# Designing a minibinder against a DUF1653 domain-containing protein

The target is a DUF1653 domain-containing protein from unclassified Caudoviricetes.

Target sequence: MKQKYEKNQLVYNVTDKGNIYICRVAVRHRDGTFTLTSTHRTNHLGDSDWIDHNNPIFFPRLAEIWFFKDFTKAVAQAKENHSKRETF

Starting binder sequence: MSKEASARKQFKMLIKLLGDKKERKFIIKNWNENQFEMLLDLAKKMAKHSSDKDRKKMLKIVDKIIEELEKEGKSKAVKDAKELREFLKKLLQ

In silico complex, binder last:
């Protein structure tokens, strides 16, 4: 099976609140899952609001379905998520 | 494998990990609040595609997670875990 991500590739997780975790692929597993690290989060506008290069968080064995490869698409999704949590 | 099948498999893995008392206590003690934000948000996404049986299992685990996070003083993670709890309850109604 062809794996979608390369080691050290940046991928982006968008939370329901509209935060974006900027992740790096640390390990590509044989079963097609990935272990990722993150030291950086942005808000829905792409502005950094958490950076800690000394204490990376990690997420073991995640499927590729949870991530965007394109930061612009991640921001678009984050803006949509953020908008849904606000009421006019 | 379909997106839905992959999500169900991942949810079962998460239940196994967080259902184990030793692993859960290690995670709660050592993970920071940003790591919890991402974890608990992913759990909501996985739960949307999962069975009611697995949702009920996760609901019991989340009650333990909340209690343990409160003891560790991780206030933001408690809020995230309570949101997951309410999300699971809505899925089960």

Every structure and binding outcome described here comes from computational prediction, not measurement.

## K3L + E83S

The first candidate changes the binder by K3L + E83S, and what follows is weaker predicted binding. In the binder's first helix, leucine rests against the target's I65, as lysine did. In the fifth helix, serine gives up the salt bridge that E83 made with the target's K17. The binder's Q10 also loses its hydrogen bond to the target's W66. These lost polar contacts may explain the decline, though the two mutations cannot be separated. The starting design remains the reference, the best design so far.

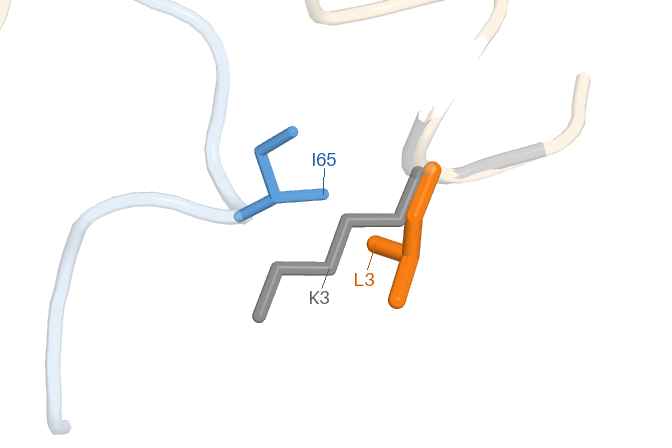
K3L beside the target's I65, with the old side chain in gray, the new one in orange and target residues in blue. Throughout, dashed lines are the polar contacts of just the one model drawn; the text counts only contacts that most of the models share.

## K3F + S6V

With K3F + S6V, binding is expected to increase relative to the reference. Phenylalanine keeps the contact with the target's I65 and also reaches W66. One helical turn along, serine only grazed the target's A63 and I65, whereas valine settles against I65. Both new side chains are nonpolar, so the pair probably covers this hydrophobic patch more fully. Both are carried forward into the new reference.

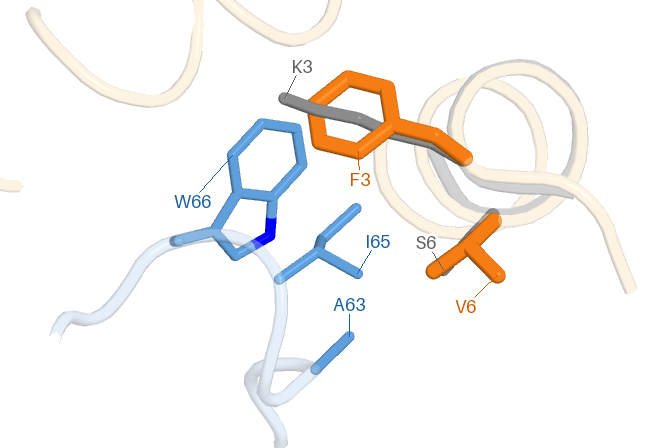
K3F and S6V with the target's A63, I65 and W66.

## K45Y

Given K45Y, the binder is predicted to bind much less readily. In the third helix, lysine does two jobs: it lies against the target's W66 and hydrogen-bonds to the backbone of V14. Tyrosine touches the target's W66 and D16 but lacks that bond, and the binder's F3 loses contact with W66. A rigid ring seems a poor substitute for a flexible chain with an amine at its tip.

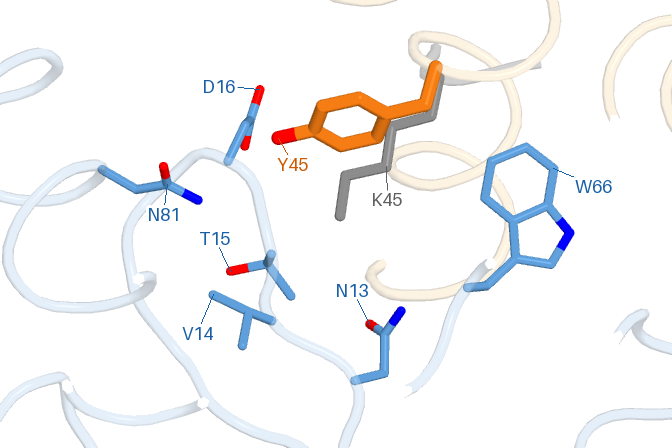
K45Y among target residues including V14, D16 and W66.

## K44R + E83W

Next comes K44R + E83W, whose predicted binding is on par with the reference. Arginine preserves the third helix's salt bridge to the target's D16. Tryptophan trades the salt bridge with the target's K17 for packing against D16, K17, E86 and F88, while the binder's W31 picks up the target's I57. The added packing may simply offset the lost charge pair. Neither mutation is kept.

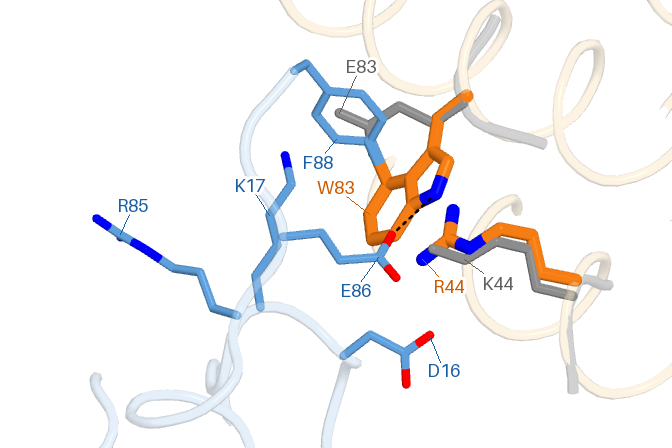
K44R and E83W near the target's D16, K17, E86 and F88.

## M46Y

The M46Y candidate likely binds far more loosely than the reference. Methionine, in the third helix, sits against the target's W66. With tyrosine, the binder has no reliably predicted placement, so there are no new contacts to interpret. One possibility is that the space suits a pliable side chain and cannot take a broad ring.

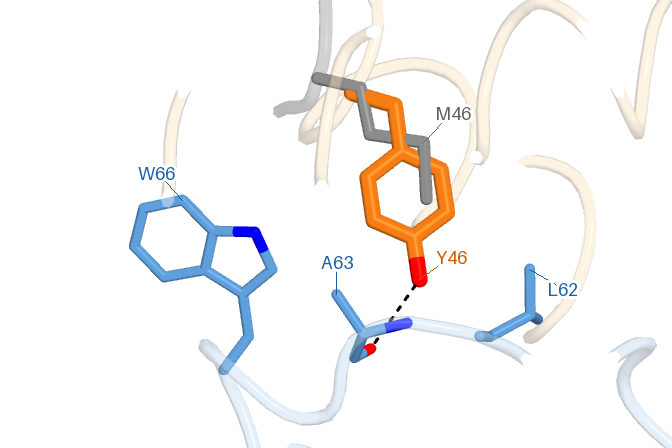
M46Y near the target's L62, A63 and W66.

## N34T + D41K

Changing the binder by N34T + D41K brings a large drop in predicted binding. Both positions are in the third helix. N34 hydrogen-bonds to the target's Y21 and lies against Y21 and W50. D41 touches the target's T15 and hydrogen-bonds to the backbone of D16.

Since the binder's D41 sits close to the negatively charged D16, a lysine might look attractive. Yet the candidate finds no dependable binding position, and it is unclear which mutation is responsible.

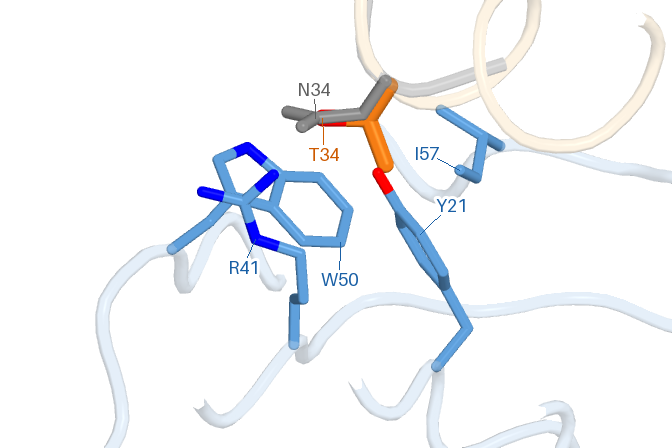
N34T laid onto the earlier design's pose, with the target's Y21, R41, W50 and I57.

## F3M + M38R

For F3M + M38R, binding is expected to fall below that of the reference. The binder's M38, in the third helix, nestles among the target's N13, Y21, C23, F59 and F67. Arginine retains only Y21, plausibly because a charge is poorly suited to this largely nonpolar pocket. At position 3, methionine merely brushes the target's I65 and misses W66. Contacts shift elsewhere too, including loss of the bridge from the binder's E83 to the target's K17, so neither mutation can take all the blame.

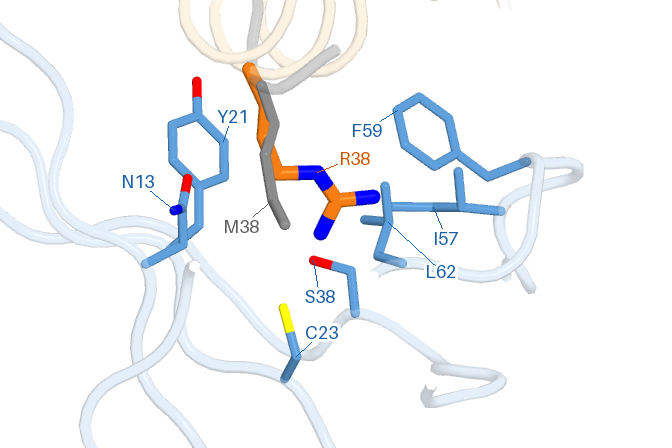
M38R among target residues including N13, Y21, C23 and F59.

## K45G + D80I

Carrying K45G + D80I, the binder is modelled to bind much less readily. Glycine has no side chain to meet the target's W66 or the V14 backbone, and it tends to destabilize helices. In the fifth helix, isoleucine drops the salt bridge from D80 to the target's K17 and makes no lasting contact of its own.

The whole binder shifts. Some new polar contacts form, but its A7 leaves the target's W66, and its Q10 loses hydrogen bonds to W66 and the R61 backbone.

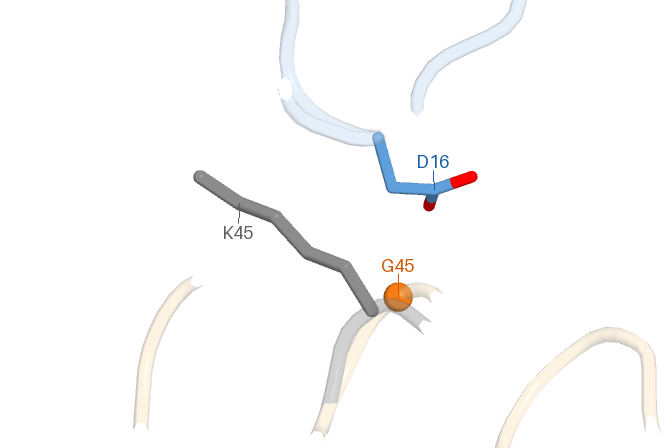
K45G near the target's D16, with the old binder laid onto the new pose.

## Q10I + E37M

The Q10I + E37M candidate has far weaker predicted binding than the reference. Q10, in the binder's first helix, hydrogen-bonds to the target's W66 and the backbone of R61 and A63. E37, in the third, hydrogen-bonds to the target's N19 and Y21 and forms a salt bridge with R41. Neither nonpolar replacement can supply such bonds, which may be why no trustworthy arrangement of the complex emerges.

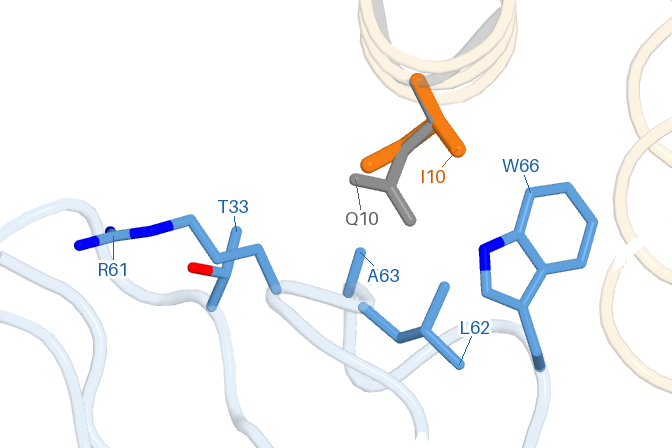
Q10I laid onto the earlier design's pose, near the target's R61, L62, A63 and W66.

## K45M

With K45M, the binder is likely looser than the reference. Methionine keeps lysine's packing against the target's W66 but cannot donate the hydrogen bond to the V14 backbone. The predicted loss is smaller than with tyrosine. Every replacement tried here lacks that bond, suggesting that lysine's charged tip matters along with its shape.

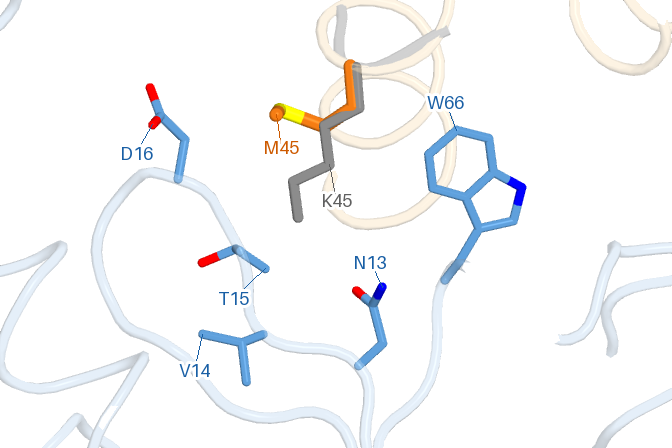
K45M with target residues including V14, D16 and W66.

## L39F + K44R

The binder next receives L39F + K44R, and predicted binding improves. L39, in the third helix, only skimmed the target's F59, and phenylalanine shows no consistent target contact in this model. Arginine maintains the salt bridge to the target's D16. Elsewhere, the binder's D41 gains packing against D16, while its D80 loses the bridge to the target's K17.

These contacts do not readily explain the gain, and neither mutation has been tried alone. Both join the reference.

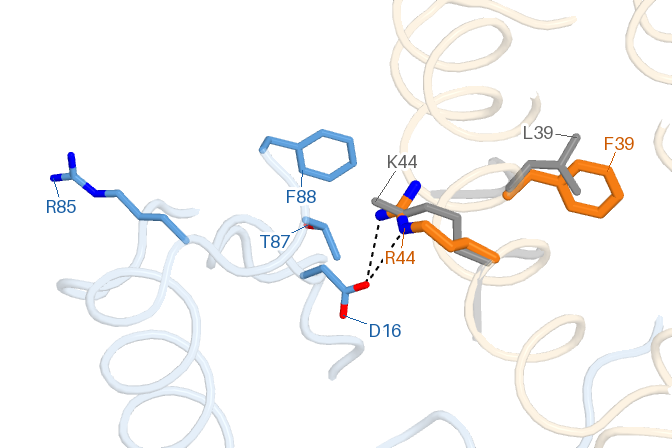
L39F + K44R, shown with the target's D16, R85, T87 and F88.

## F3Y + L42F

With F3Y + L42F, binding is expected to decrease sharply. Tyrosine touches the target's I65 and W66, just as phenylalanine did. In the third helix, F42 keeps leucine's contacts with the target's L62 and W66 and adds N13 and F67.

However, the binder's W31 loses the target's P60, its N34 loses a hydrogen bond to Y21, and its Q35 loses I57. The larger residue at 42 may prop the interface apart, although the added hydroxyl at position 3 could also contribute.

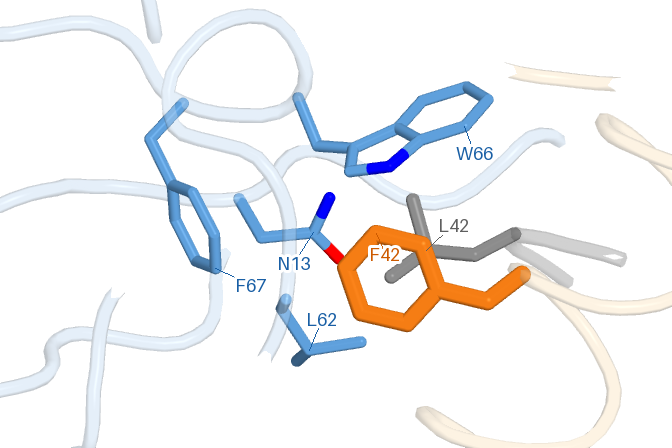
L42F among the target's N13, L62, W66 and F67.

## N34Y

Bearing N34Y, the binder is predicted to bind more readily. In the reference, asparagine's side chain hydrogen-bonds to the target's Y21 and W50. Tyrosine gives up those bonds but preserves the backbone hydrogen bond to Y21, and it packs against the target's Y21, R41 and W50. Aromatic rings often sit well beside other rings and arginine, which probably outweighs the lost bonds. N34Y becomes part of the reference.

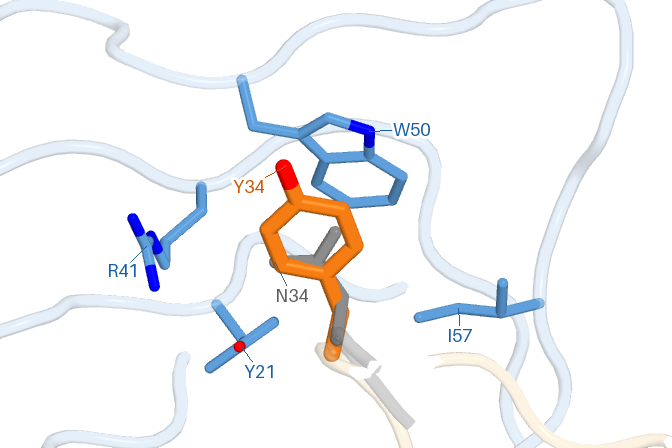
N34Y with the target's Y21, R41, W50 and I57.

## M38K

The M38K candidate's predicted binding is much weaker than that of the reference. Lysine still touches the target's N13 and Y21 but loses methionine's contacts with F59 and F67. Arginine lost those same rings, and here there is no accompanying mutation. The pocket appears to favor an uncharged, hydrophobic side chain.

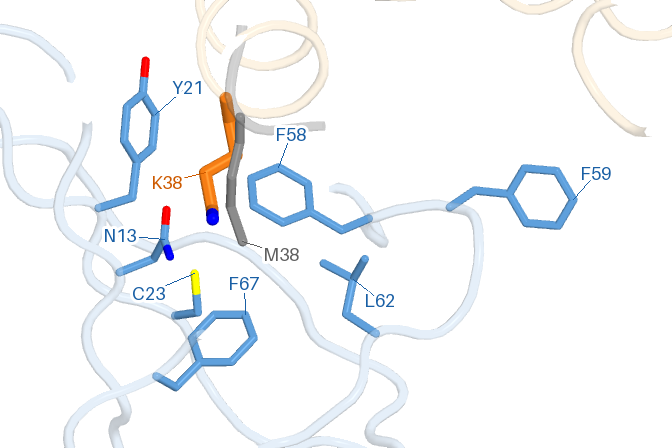
M38K among target residues including N13, Y21, F59 and F67.

## F3W + A7M

F3W + A7M likely leaves the binder far looser than the reference. Despite its size, tryptophan makes only glancing contact with the target's I65 and loses W66. Methionine at position 7 touches both, where alanine met only W66. The binder's W31 also parts from the target's P60. Enlarging side chains on neighboring helical turns may overcrowd the patch.

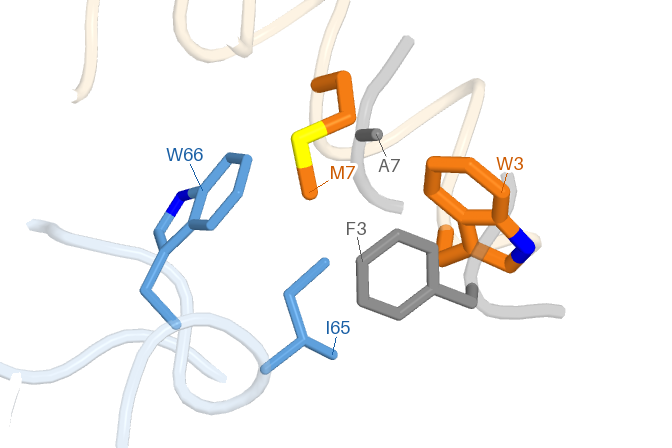
F3W and A7M beside the target's I65 and W66.

## D41T + L42I

Introducing D41T + L42I greatly impairs predicted binding. Threonine still meets the target's T15 and D16 and removes the like-charge pairing, but it loses the hydrogen bond to the D16 backbone. Isoleucine keeps leucine's contacts with the target's L62 and W66. Meanwhile, the binder's F3 loses W66, and its K45 loses a salt bridge that it makes with D16 in the reference. Both replacements branch close to the backbone, which could disturb the helix and compound the missing bond.

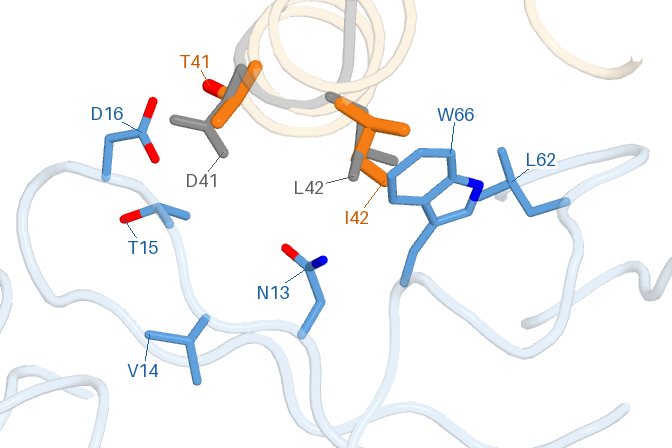
D41T and L42I near target residues including T15, D16, L62 and W66.

## The final design

The best design overall combines K3F + S6V + N34Y + L39F + K44R. It is predicted to bind far better than the start, with a confidently modelled interface. In this model, the binder's F39 does rest against the target's F59, P60 and L62, a possible clue to the earlier gain.

Final binder sequence: MSFEAVARKQFKMLIKLLGDKKERKFIIKNWNEYQFEMFLDLARKMAKHSSDKDRKKMLKIVDKIIEELEKEGKSKAVKDAKELREFLKKLLQ

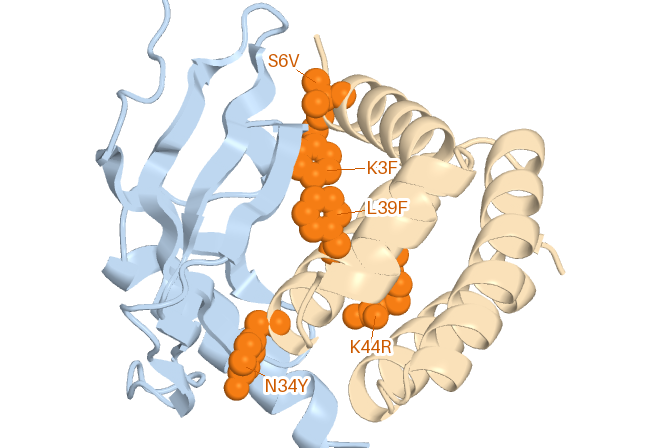
The final complex, with the target in pale blue, the binder in pale orange and side chains that differ from the start as orange spheres.

## What this target wants from a binder

The predictions favor closely fitted nonpolar side chains around the target's L62, I65 and W66: the binder's F3, V6, A7, L42 and M46. They also favor methionine at binder position 38, against the target's F59 and F67, and tyrosine at 34, beside Y21, R41 and W50. F39 and R44 are favored as a pair.

Polar contacts appear to hold this packing in place. The binder's K45 bonds to the target's V14 backbone, and no replacement tried matches it. The binder's Q10 (to R61, A63 and W66), E37 (to N19, Y21 and R41) and D41 (to the D16 backbone) also look worth keeping, though each was changed only alongside another mutation.

The predictions argue against a positive charge at binder position 38, tyrosine at 45 or 46, and stripping out hydrogen bonds to the target's backbone. Extra bulk at 3, 7 or 42 beyond the final design's residues also calls for caution, since a side chain that touches more of the target can coincide with a poorer fit elsewhere.